A phenylalanine sits in a loop right after two aspartates on this target, a stress responsive alpha-beta barrel domain protein from Verrucomicrobiota. A helical minibinder of 63 residues was modeled against that loop and the arginine-rich stretch nearby. All structures and binding effects described here were computed, and none has been tested experimentally.

Target sequence: MLTHTVIFRTRRADKVALIREGLETLRNIEGVAFFHCGEPAPSPRPVVDDFFDCALVVAFEDDEAGLKRYSEHPIHVKFVEDYLKPAEGKLLVYDIKNFQK

Starting binder: MTLKQAYRAAKALWKAIKALRKRGGKENNARADRAYDRYEKYEEFMKKRGIVMDGSARLLFEQ

In silico complex, binder last:
């Protein structure tokens, strides 16, 4: 299983809603084991990093093949061009696989 | 300015940005954008010195 985690920021206060709207469209991409998107959860714990506007987590049972299929999907291409770029979005990305033995 | 001072300033600015954006409206959004410009200067100062605003920075400068 591969888990793809993306943290989004924008310097444009009026464009946070555009990124949120775009993330919800990614939910329509099929062939994923898990999809969750949202905003920072409030926490009093200092270790919790909240230096972001929005985030998503998506997982694929077929590892890199699933990630490639997701990334090349027309909905994902539209997300980048119509939502992320116009919102001046910045990304921090973590891809996680099972430990190798 | 030390890396610790820059980190603390950046964190305070990020908290202010979030509060202003939550209140919303033209004036608060403009204030948030100006605060973000300042935040980016501290972020760049740290990046040039090998520090990224992430979980590693938290371990280095706080609990």

In the starting model, the binder's first helix laid W14 against that phenylalanine, target F51, while binder K18 and R21 paired with target D50 and D53. The second helix presented acidic side chains to target R9, R11 and K90, and R58 on the third reached target D49 and D50. Each step made substitutions in the parent sequence, meaning the best design up to that point.

## Step 1: K18→S and E62→Y

Predicted binding dropped when the binder was given K18→S and E62→Y. In the first helix, K18 had formed a salt bridge with target D50, while E62, near the binder's tail, only grazed target P46. The variant could not be placed reliably on the target. Losing the charge pair is a plausible cause, but the two substitutions were not tested separately, and neither was kept.

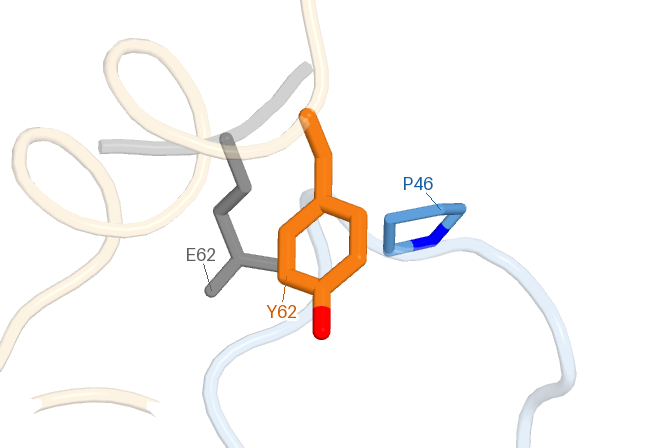
E62→Y near target P46, with the old side chain in gray, the new one in orange and target residues in blue. Each close-up shows one of several predicted models, with close polar atoms joined by dashes; the discussion ignores those that don't recur across predictions.

## Step 2: A32→S

Modeled binding by the A32→S variant resembled that of the parent sequence. Both small side chains merely brushed target A13 from the second helix, so the added hydroxyl apparently had little to do. Binder Y36 picked up a hydrogen bond to target R9 without evident benefit, and alanine stayed.

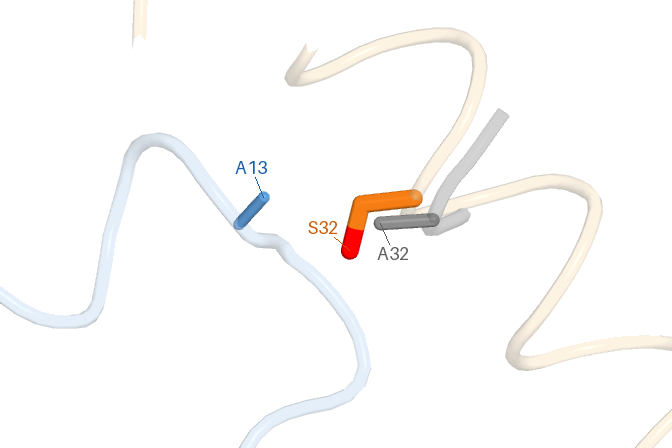
A32→S beside target A13.

## Step 3: W14→R

W14→R was predicted to favor complex formation strongly. The tryptophan had rested against target D50, F51 and F52 and hydrogen bonded to the D50 backbone. Arginine kept the F51 contact and formed a salt bridge with target D49. Its long chain can lie along a ring while its charged tip meets a carboxylate, which probably outweighed coming close to the positive target R9.

The surroundings shifted too. Binder I17 and K18 settled against F51 as M53 left it, and binder R58 lost its bridge to D50 and its hydrogen bond to the backbone of target V48. Binder D33 also came near the like-charged target D14. This variant became the parent sequence.

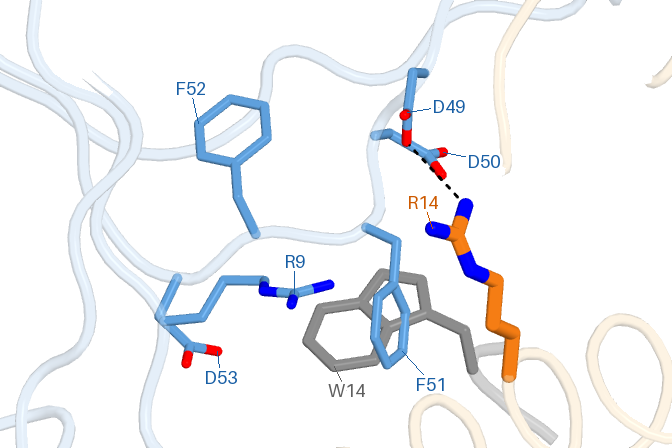
W14→R among target R9, D49, D50, F51, F52 and D53.

## Step 4: D33→E and E40→A

With D33→E and E40→A in the second helix, computed binding fell. The longer acid at 33 kept the salt bridge with target R12 and stayed near target D14, but lost the hydrogen bond to the backbone of target A13. Alanine at 40 gave up both the packing against target R11 and the salt bridge with K90. Either loss could have mattered, and the pair was set aside.

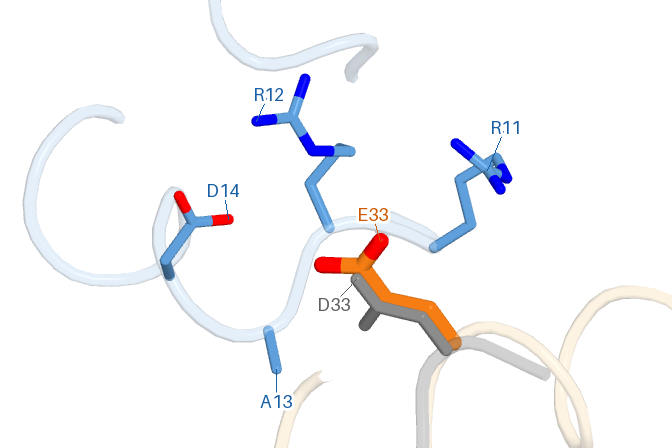
D33→E with target R11, R12, A13 and D14.

## Step 5: R14→Q and D33→Y

Predicted binding by the variant carrying R14→Q and D33→Y trailed far behind that of the parent sequence. No dependable arrangement of the complex emerged. The substitutions removed the charges that had paired with target D49 and R12, one on each of two binder helices, so the damage could not be assigned to either alone. Both were discarded.

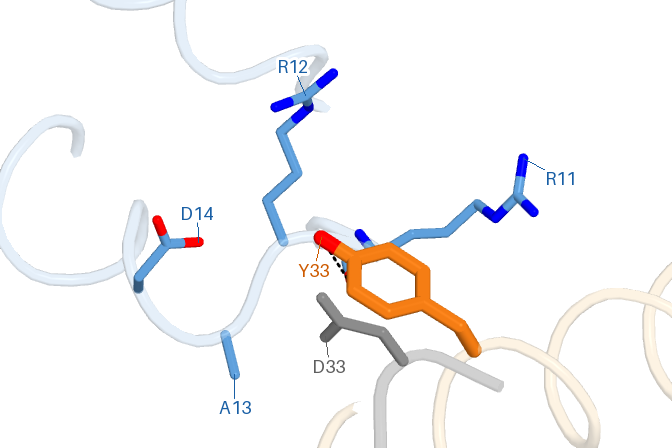
D33→Y with target R11, R12, A13 and D14.

## Step 6: R14→L

R14→L likely disfavored complex formation, and by a wide margin. Leucine is a common partner for an aromatic ring like target F51, but it cannot replace arginine's salt bridge with D49. The model found no convincing binding position, suggesting that a hydrophobic side chain was not enough here. Arginine remained.

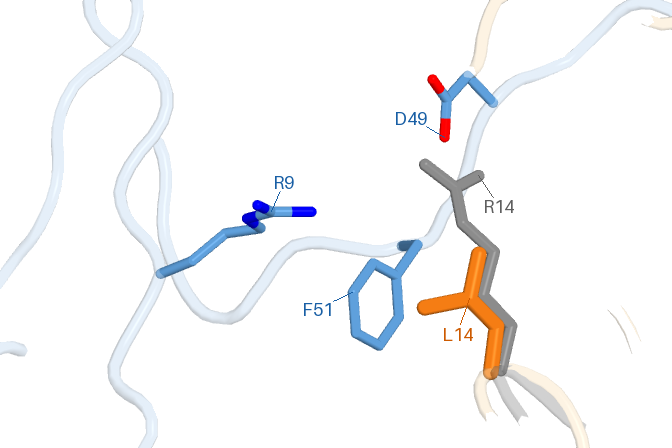
R14→L near target R9, D49 and F51.

## Step 7: R14→F

Given R14→F, the binder's expected affinity dropped sharply. A phenyl ring could in principle stack on target F51, but it offers neither arginine's charge nor the hydrogen bond donor of the original tryptophan. Placement on the target was again too uncertain to read contacts from, and the substitution was not adopted.

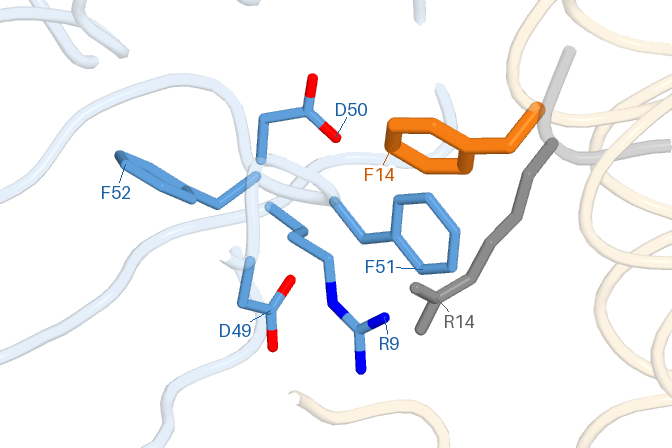
R14→F among target R9, D49, D50, F51 and F52.

## Step 8: F45→Y

The F45→Y variant roughly matched the parent sequence in predicted binding. Neither ring made lasting contact with the target from this spot on the second helix, so the new hydroxyl had no partner across the interface. Phenylalanine was retained.

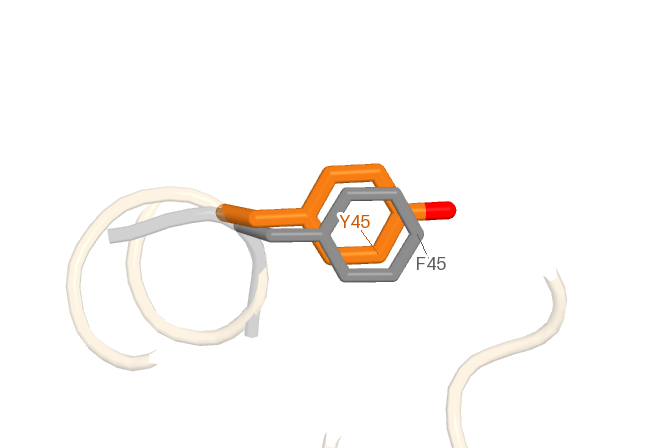
F45→Y, with no target residue close enough to draw.

## Step 9: K41→R

K41→R likely left complex formation unaffected. This swap in the second helix preserved the positive charge, and neither side chain engaged the target consistently. The parent sequence kept its lysine.

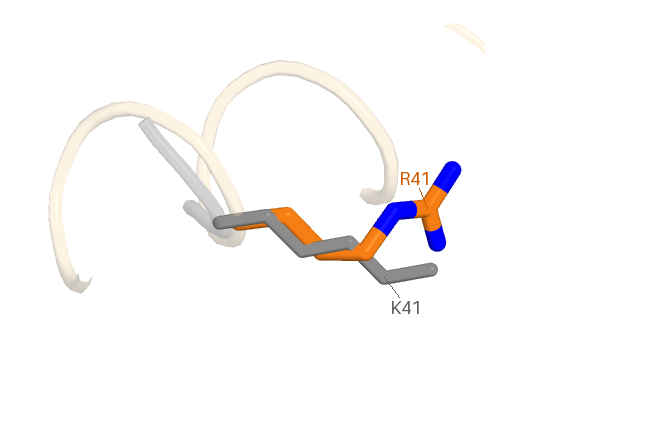
K41→R, with no target residue near enough to be shown.

## Step 10: R58→K

Modeled binding stayed about level with R58→K. Although this third-helix arginine had paired with the target's aspartates in the starting design, in the parent sequence it simply leaned on target P46. Lysine did the same, presumably because its hydrocarbon stretch served equally well against a proline ring. R58 was left in place.

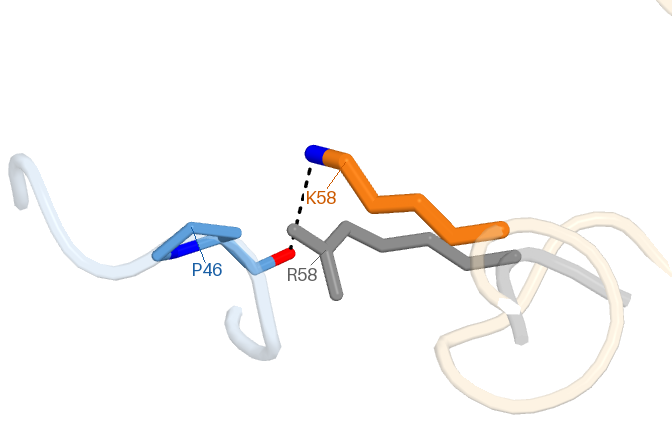
R58→K against target P46.

## Step 11: R21→N

Computed binding by the R21→N variant fell well short of the parent sequence's. From the first helix, arginine had hydrogen bonded to the backbone of target T10, formed a salt bridge with D53 and packed against A13. The shorter, neutral asparagine kept only the A13 contact.

The second helix adjusted as well. Binder N29 lost its contact with A13, and D33 exchanged its hydrogen bond to the A13 backbone for a backbone hydrogen bond and a salt bridge with target R11. Binder Y36 gained a bond to target R9. These additions apparently could not replace arginine's reach and charge, and R21 stayed.

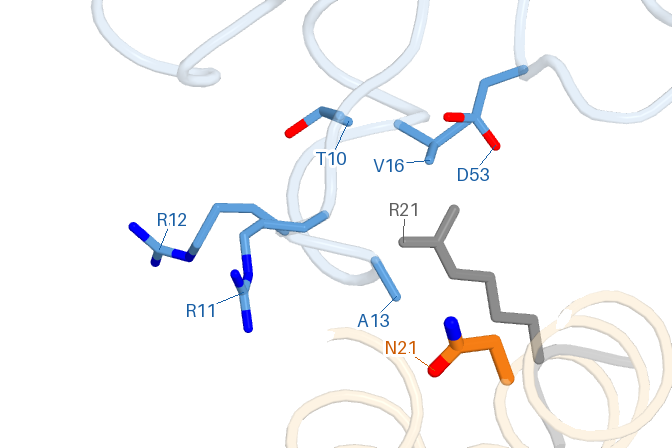
R21→N among target T10, R11, R12, A13, V16 and D53.

## Step 12: R14→M

R14→M was predicted to disfavor complex formation. Methionine, long and flexible like arginine, still lay against target F51, but made no salt bridge with D49. It also removed the like-charge encounter with target R9, so that repulsion seems to have cost less than the bridge contributed. The substitution was dropped.

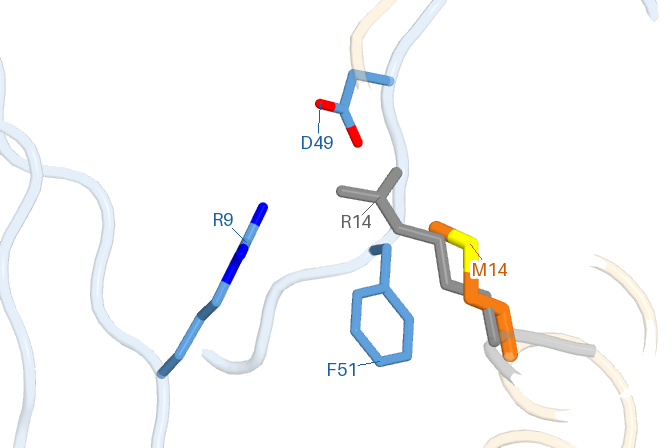
R14→M near target R9, D49 and F51.

## Step 13: R14→N

Predicted binding declined steeply with R14→N. Asparagine touched target F51 but lacked the charge to pair with D49. Binder R58 took up a salt bridge with D49 instead, packing against it and hydrogen bonding to the backbone of target P46. The result suggests that a bridge from the third helix was no replacement for one from position 14, and the parent sequence was unchanged.

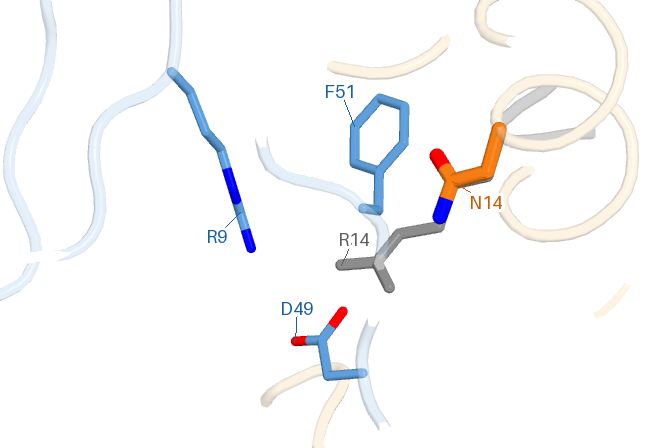
R14→N near target R9, D49 and F51.

## Step 14: G55→H and L60→I

Modeled binding by the variant with G55→H and L60→I surpassed that of the parent sequence. Both positions lie in the third helix. Glycine had made no regular contact with the target, whereas histidine set its ring against target P46 and V47, covering a nonpolar part of the loop. Neither leucine nor isoleucine at 60 engaged the target, and binder Y36 gained a hydrogen bond to target R9.

The new packing makes histidine the likelier contributor, though it was not tested alone. Both substitutions were carried into the new parent sequence.

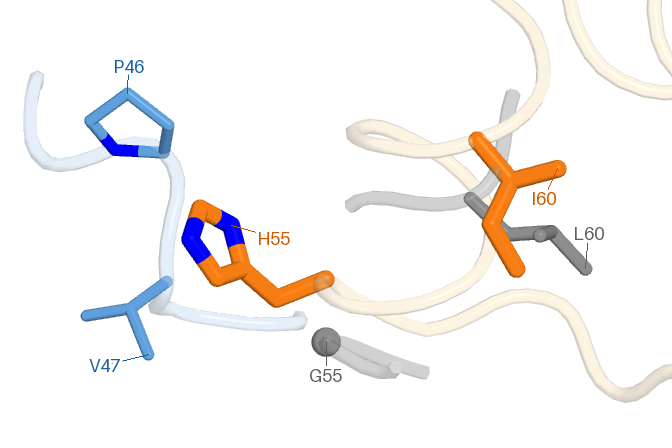
G55→H and L60→I, with target P46 and V47.

## Step 15: R14→T

R14→T likely worked against complex formation. Threonine held on to target F51, but the bridge to D49 disappeared, along with the bond between binder Y36 and target R9. The missing charge again offered an explanation, although the contacts did not show why threonine and methionine cost less than asparagine. Arginine was kept.

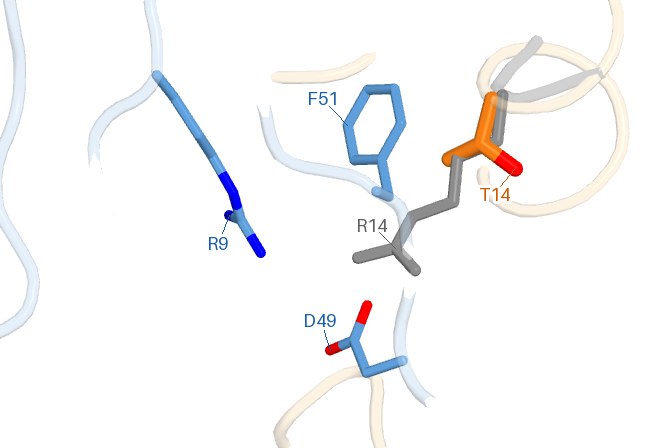
R14→T near target R9, D49 and F51.

## Step 16: Y39→L

Given Y39→L, the binder's predicted affinity dropped. Both side chains packed against target F51 from the second helix, so the contacts alone did not explain the difference. A broad aromatic face may fit that ring better than a branched aliphatic group does. Tyrosine stayed.

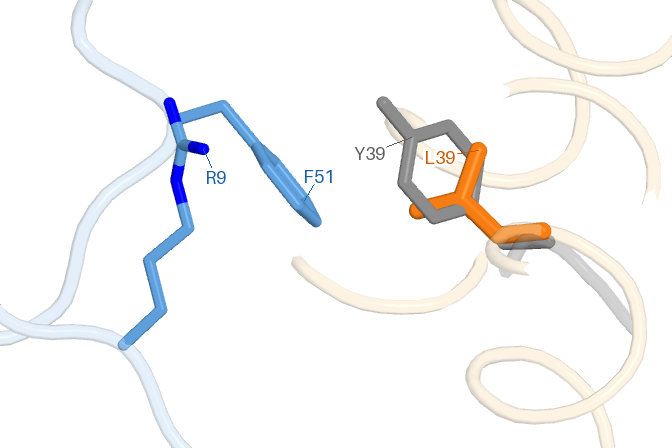
Y39→L beside target R9 and F51.

## Step 17: E43→P

Computed binding by the E43→P variant lagged far behind that of the parent sequence. Glutamate had formed a salt bridge with target R9, while proline made no sustained contact. Binder Y36 also lost its hydrogen bond to R9, and a new bridge from binder E40 to target R11 did not compensate. Proline lacks the backbone NH that a helix relies on, so strain in the second helix may have added to the loss of charge. It was not kept.

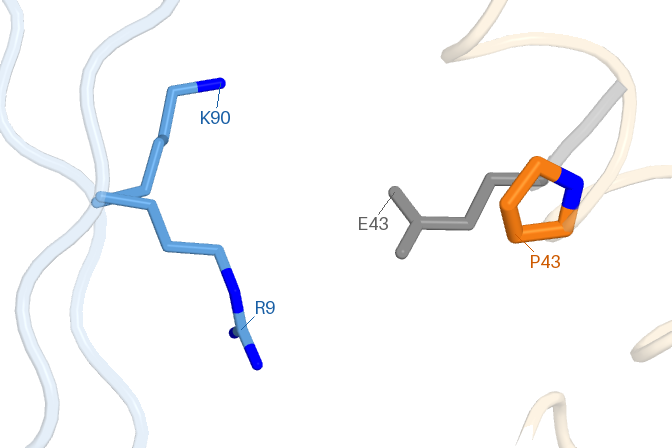
E43→P with target R9 and K90.

## What this target wants

The best design came from step 14 and carried W14→R, G55→H and L60→I. Its interface was modeled with confidence, and it was predicted to bind far better than the starting binder.

Final binder: MTLKQAYRAAKALRKAIKALRKRGGKENNARADRAYDRYEKYEEFMKKRGIVMDHSARLIFEQ

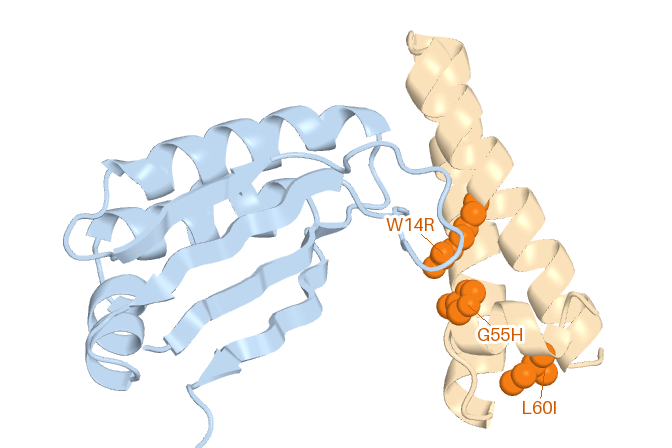
The whole final complex, with the target in pale blue, the binder in pale orange and side chains that differ from the start as orange spheres.

The predictions favored two arginines on the binder's first helix. R14 lay along target F51 while pairing with D49, and every aromatic, aliphatic or neutral polar alternative tried there fared worse. R21 reached target D53 and the T10 backbone, which asparagine could not do. Binder I17, K18, Y36 and Y39 completed the packing around F51, with K18 also bridging to D50 and tyrosine preferred over leucine at 39.

On the second helix, the favored design met the target's basic residues with acids, E43 at R9 and D37 at R11, while D33 hydrogen bonded to the A13 backbone. On the third, a side chain at 55 that covered target P46 and V47 appeared useful. Support for K18, D33, E40 and H55 came only from paired substitutions, and D37 was never varied.

Conservative swaps at binder positions 32, 41, 45 and 58 made little predicted difference. The models argued most strongly against giving up the long, positive side chains at 14 and 21, and against replacing the helical glutamate at 43 with proline.